Q: A phenylalanine on one of the target's strands sits among the charged side chains of this site. The target is an exosome protein from a Nitrososphaerota archaeon, and the binder is a nanobody, numbered sequentially along its chain.

Target: MAGNEIQSVEVSFFVHATEDESRLVRAVSSFFSLSEPEVEALEGHFGNRISHVTFRVTREGAARLFSRIVALLSGEETVAILGDRGRNIDERGALYLRFSKQELLAGRLVLAENDPVRLKLKPRGYLKGDPATFYAARLGRHPH

Starting nanobody: EVQLVESGGGLVQAGGSLRLSCVASGITISGDAMAWYRQPPGNERDWVATIVDSITSYADSVKGRFTVSRDNAKNTLYLQMNSLEPEDTATYYCWDYDIEIWGQGTLVTVSS

In silico complex, binder last:
């Protein structure tokens, strides 16, 4: 399985009081084949609710998820992700991907920066050298 | 380097006001989900407020007294703190959910 070099994937997003939490959770869970999330309520007892939803996948599930993401990304999207290293790759080698919540509800995977579904991918083992080079090789370039 | 740097802390009398700033450098934070946390002396870090897009939420202990906001042109997150109480004494940290970085913290001391 491609992506056995990925230790874990964390998928997270916010749910606002005006959004349907169950619908968003089902859409994201179904799209990425995820299990049960953790949900943190960011509110006082009588305030506006914001929920922070987090799914965590490890080992073989993370490898499968990474491989699926690679297959779904266009060459242009791959270039965009790798071109913004400071935002998308941290000092420990984690890769951050951000997709539109609304497009996911429609069954499409589209990069977005505002209020996204965020994926944090942690590499397995011991990356030596430049993490960006590691991801460039795995994400692959697809000229369009 | 990507950094978040808090400022604006200090000593203030109970009932006073302070405005904290969190300035991002090396990265643009407009549109990021951001939060303020605080760590009272000898205690764990507590959630204070979160902003996602234009929507804000607050812990009960600060609701009505604190306001989180941001200025995208200045790449800055703010916490306006009014009607301060001694129980608000803490080191205040900003957090960016989207890139998972903490600021260094700024100390607020509220004297009775």
């Amino acid at each position: 399985m491609a992506g056995n070099e990925i230790q874990s994937v964390e998928v997270s997003f916010f749910v606002h009081a005006t959004e349907d939490e169950s619908r968003l959770v089902r859409a994201v869970s179904s799209f990425f084949s995820l299990s049960e999330p953790e949900v943190e309520a960011l509110e006082g007892h009588f305030g506006n609710r914001i929920s922070h939803v987090t799914f965590r996948v490890t080992r073989e599930g993370a490898a499968r998820l990474f491989s699926r993401i690679v297959a779904l990304l266009s060459g242009e999207e791959t270039v965009a992700i790798l071109g913004d290293r400071g935002r998308n790759i941290d000092e420990r080698g984690a890769l951050y991907l951000r997709f539109s919540k609304q497009e996911l509800l429609a069954g499409r995977l589209v990069l977005a920066e505002n209020d996204p579904v965020r994926l944090k991918l942690k590499p397995r083992g011991y990356l030596k050298g430049d993490p960006a080079t590691f991801y460039a090789a795995r994400l692959g370039r697809h000229p369009h | 380097e990507v950094q978040l740097v808090e400022s604006g802390g200090g000593l203030v009398q109970a009932g006073g006001s302070l405005r904290l700033s969190c300035v991002a450098s090396g990265i643009t934070i407009s549109g990021d989900a951001m939060a303020w946390y605080r760590q009272p002396p000898g205690n764990e870090r507590d959630w204070v407020a979160t902003i996602v897009d234009s929507i804000t939420s607050y812990a009960d202990s600060v609701k009505g007294r604190f306001t989180v906001s941001r200025d995208n042109a200045k790449n800055t997150l703010y916490l306006q703190m009014n009607s301060l109480e001694p129980e608000d004494t803490a080191t205040y940290y900003c957090w960016d959910y989207d890139i998972e970085i903490w600021g260094q913290g700024t100390l607020v001391t509220v004297s009775s």

How do they meet?

A: That phenylalanine, F14, touches the binder's A33, V52 and Y97. CDR2 and nearby framework residues lie along target residues 42 to 50, while CDR1 and CDR3 meet the target's R87. All structures here, and all gains, losses and ties, are computed estimates, not measurements. Each mutant is built from the running best and compared with it.

Q: What does Y97G do in the binder's CDR3?

A: It comes out far behind in the prediction, with no reliable pose. The tyrosine rests against the target's F14 and H52, and its backbone hydrogen-bonds to R118. Glycine removes the ring and loosens the backbone, probably costing an anchor.

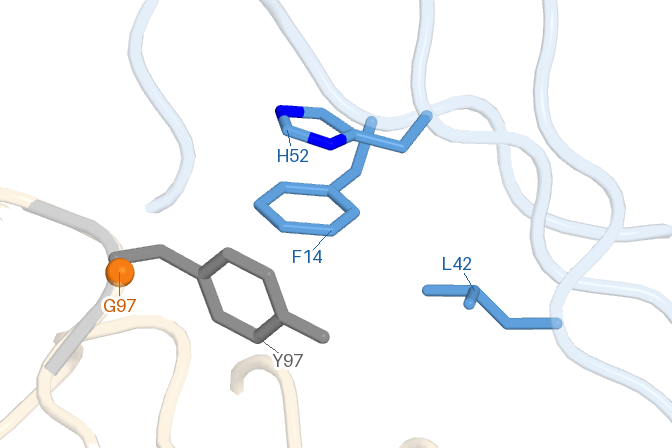
Y97G laid onto the earlier pose near target F14, L42 and H52, with the old side chain gray, the new one orange and target residues blue. Only one of the repeated predictions is pictured each time, with dashes for its possible hydrogen bonds; the text follows the consensus of the predictions, so the two can differ.

Q: What about I55L with Y58H, in CDR2?

A: This mutant is expected to be a stronger binder and becomes the running best. Leucine keeps the contact with target H16 but loses target I50, and histidine only grazes E43 and G44, without the tyrosine's backbone hydrogen bond to G44. These losses don't explain the gain.

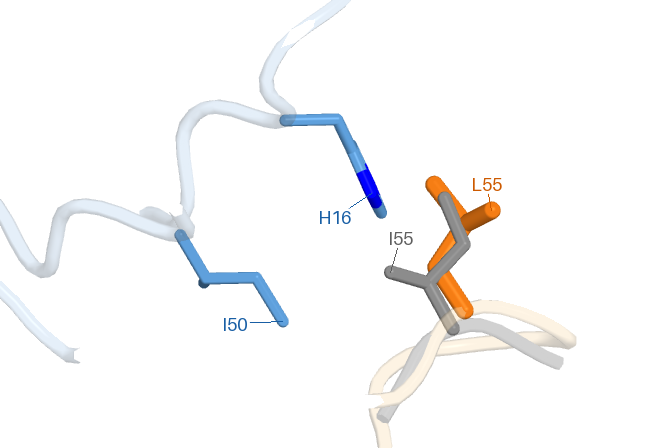
I55L beside target H16 and I50.

Q: And A33P in CDR1 with T56N in CDR2?

A: The prediction is about level, so neither is kept. Proline touches target F14 as alanine does. Threonine skims the target's N48 and I50, whereas asparagine makes a backbone hydrogen bond with H45, for no net benefit.

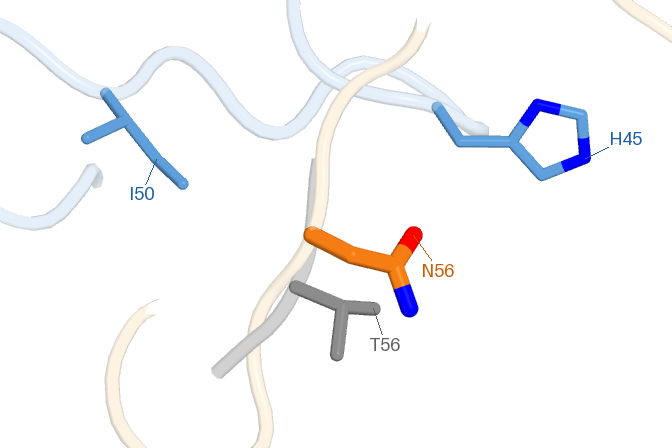
T56N with target H45 and I50.

Q: How does S57E fare with Y97H?

A: A much weaker binder is expected. Serine hydrogen-bonds to the backbone of target L42 and N48; glutamate loses both bonds and brings its charge near E43, which may repel it. Histidine keeps the tyrosine's contacts and adds a hydrogen bond to H52, but the pose shifts, pulling binder T50 off L42 and D60 off H45.

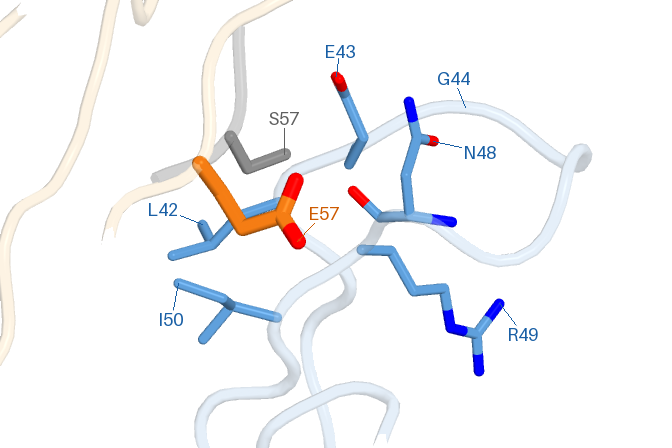
S57E among target L42, E43, G44, N48, R49 and I50.

Q: What if I27Y, A33Y and D98E come together?

A: They fall far behind in the prediction, and no dependable pose emerges. The original residues meet the target's R87, F14 and R98, respectively. Every replacement is larger, so crowding is plausible, though no single edit can be blamed.

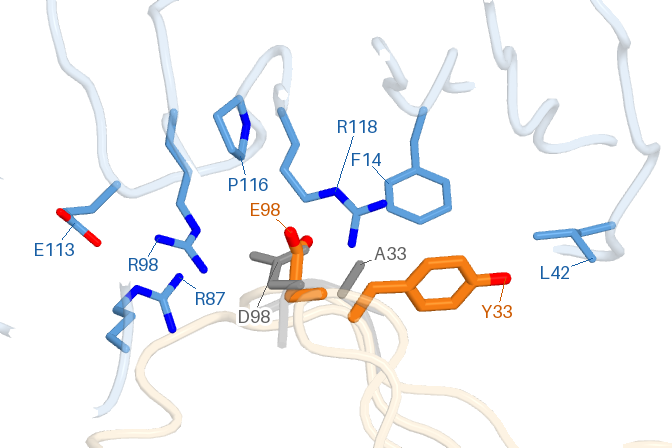
D98E and A33Y near target F14, R87, R98 and R118.

Q: And T50I, H58W and I99Y?

A: This mutant comes out ahead in the prediction and takes over as the running best. Binder position 50 moves from target L42 to F14, a suitable partner for nonpolar isoleucine. Tryptophan, like histidine, only brushes E43 and G44. Where I99 simply leans on R87, tyrosine hydrogen-bonds to that arginine and its backbone and rests against target Y96. Binder D98 also gains a salt bridge with R98. These gains may outweigh a few contacts lost elsewhere, but the credit belongs to the set.

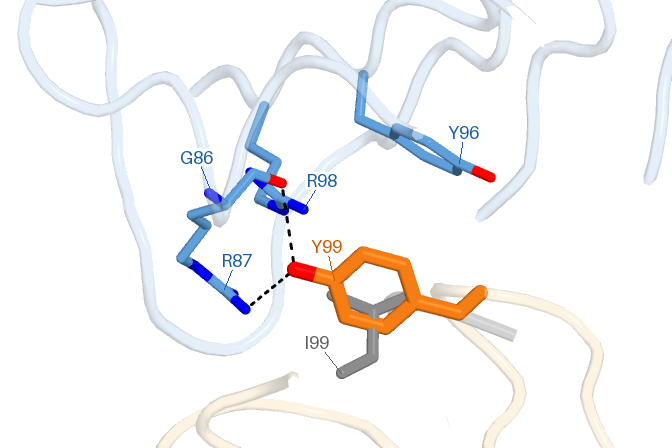
I99Y with target G86, R87, Y96 and R98.

Q: What does E100D do in CDR3?

A: It is expected to be a far weaker binder. Aspartate keeps the salt bridge with target K120 and no longer sits close to the like-charged E10, so the contacts don't account for the drop. Glutamate's extra reach may matter.

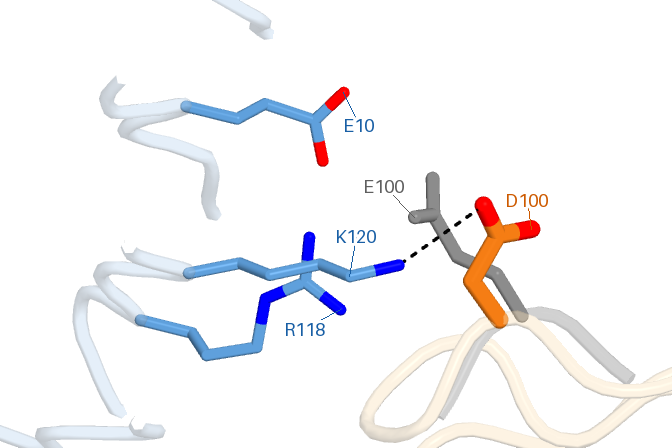
E100D near target E10, R118 and K120.

Q: What about D32L, D53N and Y99F?

A: The prediction puts them far behind. Leucine forfeits the salt bridge from D32 to target R87. Phenylalanine lies against R87, D90 and Y96 but lacks the tyrosine's hydrogen bonds, while position 53 touches N114 either way. Binder T28 and D98 also lose their bonds to R87, suggesting that this arginine needs polar partners.

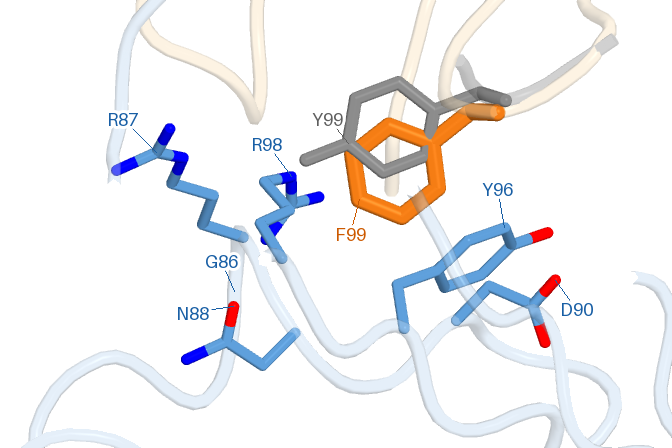
Y99F near target R87, D90, Y96 and R98.

Q: And G31A with D32S, in CDR1?

A: Expect a weaker binder. Alanine touches target E113, which glycine only skims, but uncharged serine makes no lasting contact. The salt bridges from D32 and D98 to R87 both disappear, probably costing more than alanine adds.

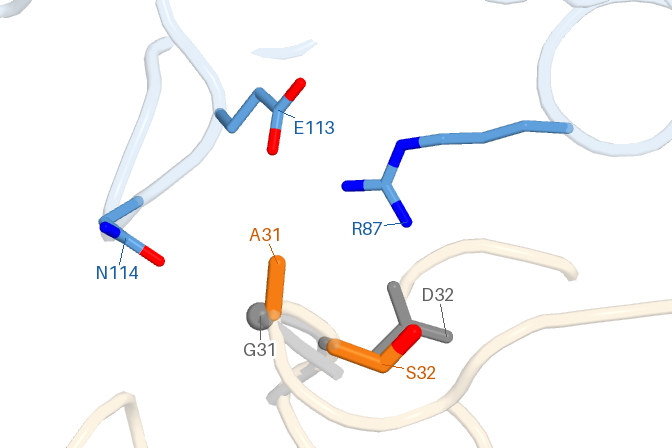
G31A and D32S near target R87, E113 and N114.

Q: How does G31R do with A33P?

A: It roughly ties in the prediction and isn't carried forward. Arginine reaches target E113 without forming a salt bridge, and proline keeps alanine's contact with F14. Small gains elsewhere may offset a lost hydrogen bond from binder Y99 to R87.

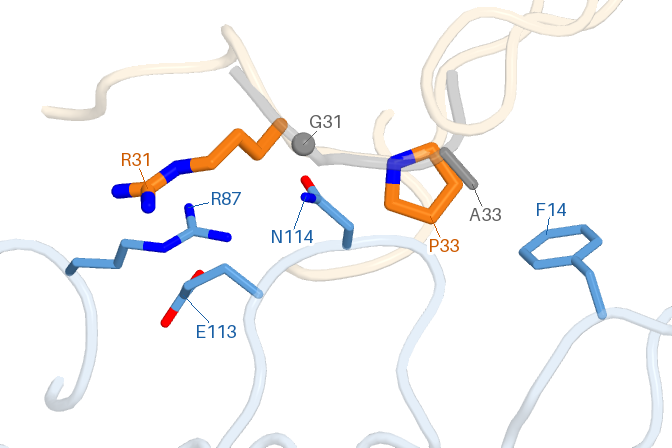
G31R and A33P near target F14, R87, E113 and N114.

Q: What happens with G31P and I50W?

A: The pair comes out behind in the prediction. Proline makes firmer contact with target N114 than glycine does. Tryptophan leaves F14 for the target's L42, E43 and I50, hydrogen-bonding to the E43 backbone, while binder W47 loses L42 and D98 loses its bridge to R87. The bulky ring may displace a useful neighbour.

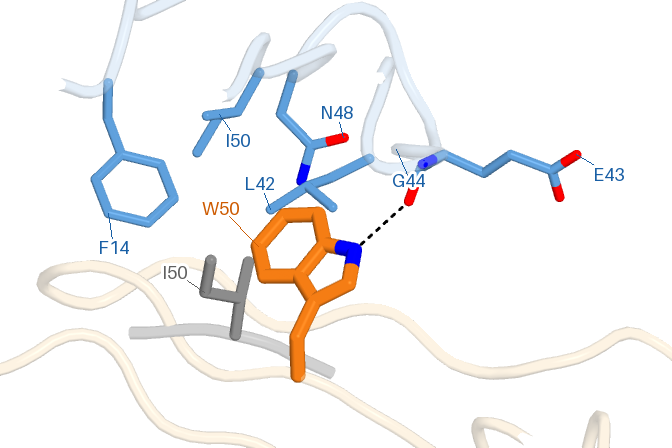
I50W among target F14, L42, E43 and I50.

Q: And A59W, in CDR2?

A: It is expected to be a weaker binder. Neither residue has a stable contact with the target, yet binder D98 and Y99 each lose a bond to R87. Any effect is presumably indirect.

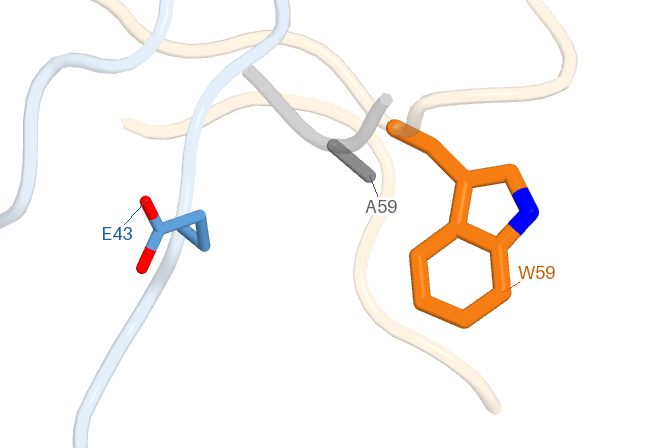
A59W near target E43.

Q: What about E100G?

A: This one lands behind in the prediction. Glycine loses the salt bridge to target K120 and offers no contact in return, although binder Y99 gains a backbone hydrogen bond there. Charge alone can't be the explanation, since aspartate keeps the bridge and drops further.

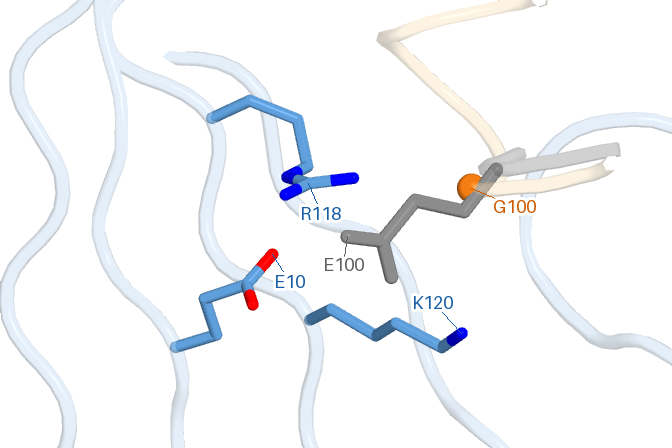
E100G near target E10, R118 and K120.

Q: How do S30I, D32E and T56S fare?

A: Together they are expected to make a weaker binder. Position 30 stays clear of the target, and serine loses threonine's backbone hydrogen bond to N48. Glutamate keeps the charge at position 32 but hardly reaches R87, and binder T28, D98 and Y99 lose bonds to it too. That salt bridge seems to depend on geometry as well as charge.

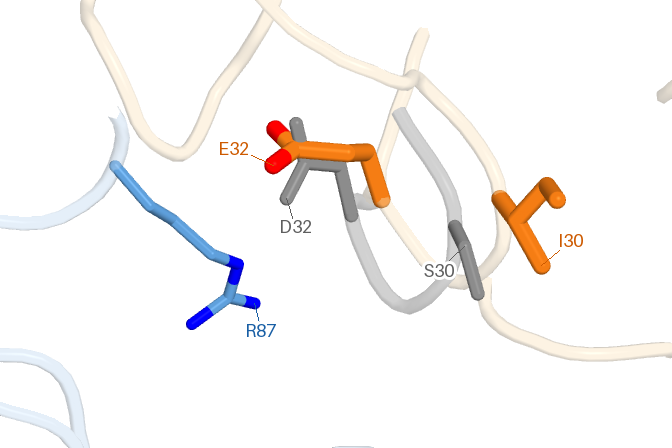
D32E and S30I with target R87.

Q: And L55I, which restores the starting residue?

A: It comes out ahead in the prediction and becomes the running best. Both isomers touch target H16, but binder W58 now settles against F46. Isoleucine's branching may seat CDR2 better in this context. The earlier gain with I55L came alongside Y58H, so it never established a preference for leucine.

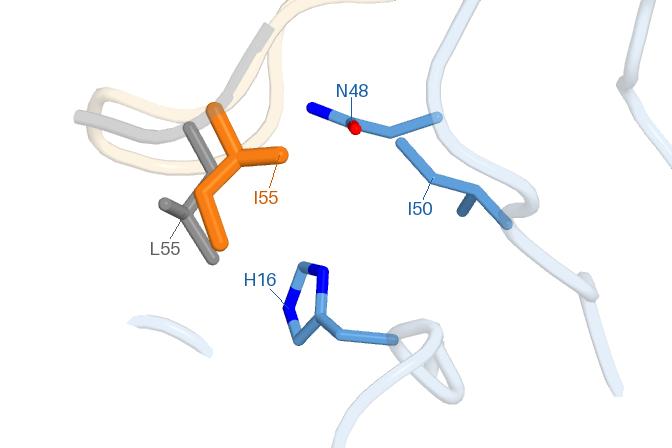
L55I beside target H16, N48 and I50.

Q: What do T28G and D98W do?

A: They are expected to make a much weaker binder. Glycine loses threonine's backbone hydrogen bond to target R87. Tryptophan lies against P116 and R118 and keeps the backbone bond to R118, but gives up aspartate's salt bridge with R98. Binder W58 also leaves F46. A neutral ring probably suits this arginine-rich patch less than an acid does.

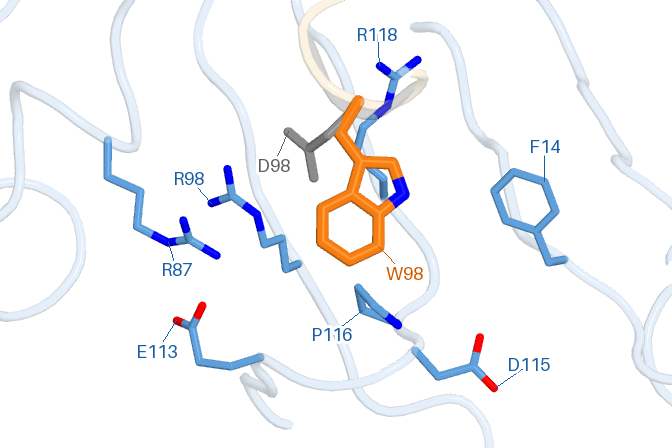
D98W among target R87, R98, P116 and R118.

Q: What about G26R, S57I and Y97I?

A: The mutant trails far behind in the prediction and has no trustworthy pose. G26 has no regular target contact to lose, but S57 hydrogen-bonds to the N48 backbone and Y97 lies against F14 and H52. Losing the ring may contribute, as with Y97G, though these edits aren't separated.

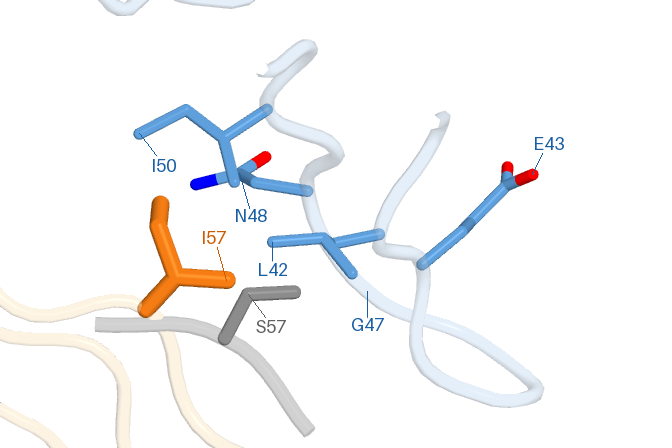
S57I near target L42, E43, G47, N48 and I50.

Q: And G26R with S57R?

A: A weaker binder is expected. R26 gains a salt bridge with target E91, but R57 trades serine's hydrogen bond to N48 for contact with target I50, and binder T56 loses its bond to N48 as well. The new bridge apparently fails to compensate.

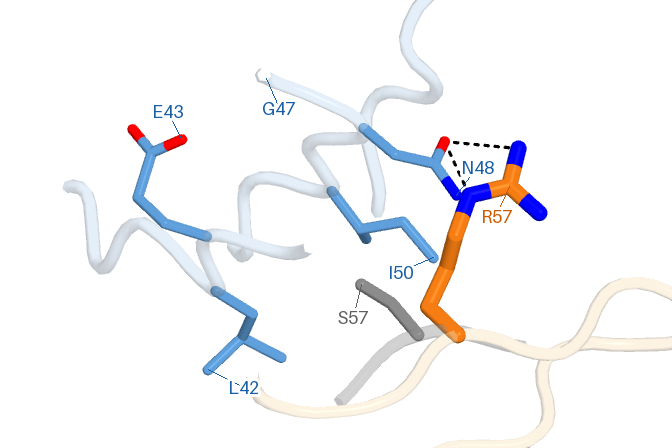
S57R near target L42, E43, G47, N48 and I50.

Q: Which design is best overall?

A: The one from the L55I mutant. It differs from the start by T50I, Y58W and I99Y, comes out far ahead of it in the prediction, and has a confidently modelled interface.

Final nanobody: EVQLVESGGGLVQAGGSLRLSCVASGITISGDAMAWYRQPPGNERDWVAIIVDSITSWADSVKGRFTVSRDNAKNTLYLQMNSLEPEDTATYYCWDYDYEIWGQGTLVTVSS

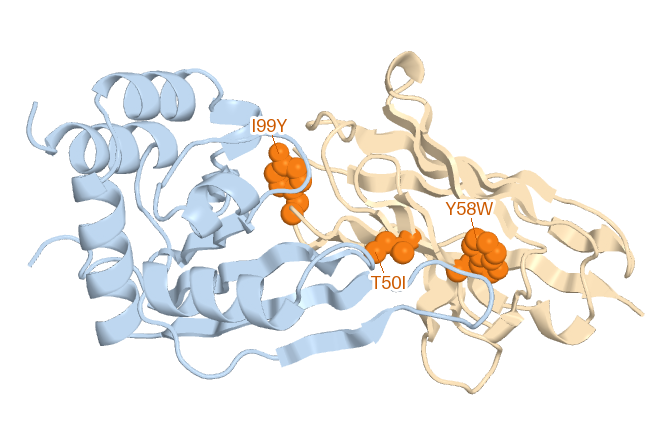
The final complex, with the target pale blue, the binder pale orange and side chains that differ from the start as orange spheres.

Q: What does this target want from a binder?

A: The predictions favor nonpolar and aromatic cover for the target's F14, H16 and H52, supplied by binder Y97, I50, V52, I55 and a compact residue at 33. Along the target's neighbouring loop, they favor a small hydrogen-bonding S57 at N48, with W58 against F46 and D60 at H45.

For the target's basic patch, they favor acids of the appropriate length: D32 for R87, D98 for R98 and E100 for K120, with Y99 adding hydrogen bonds to R87 and a ring against Y96. They disfavor removing the ring at 97, shortening E100 or placing tryptophan at 59. On less direct evidence, from combined edits, they also disfavor replacing D32 or D98, enlarging S57 or putting tryptophan at binder position 50.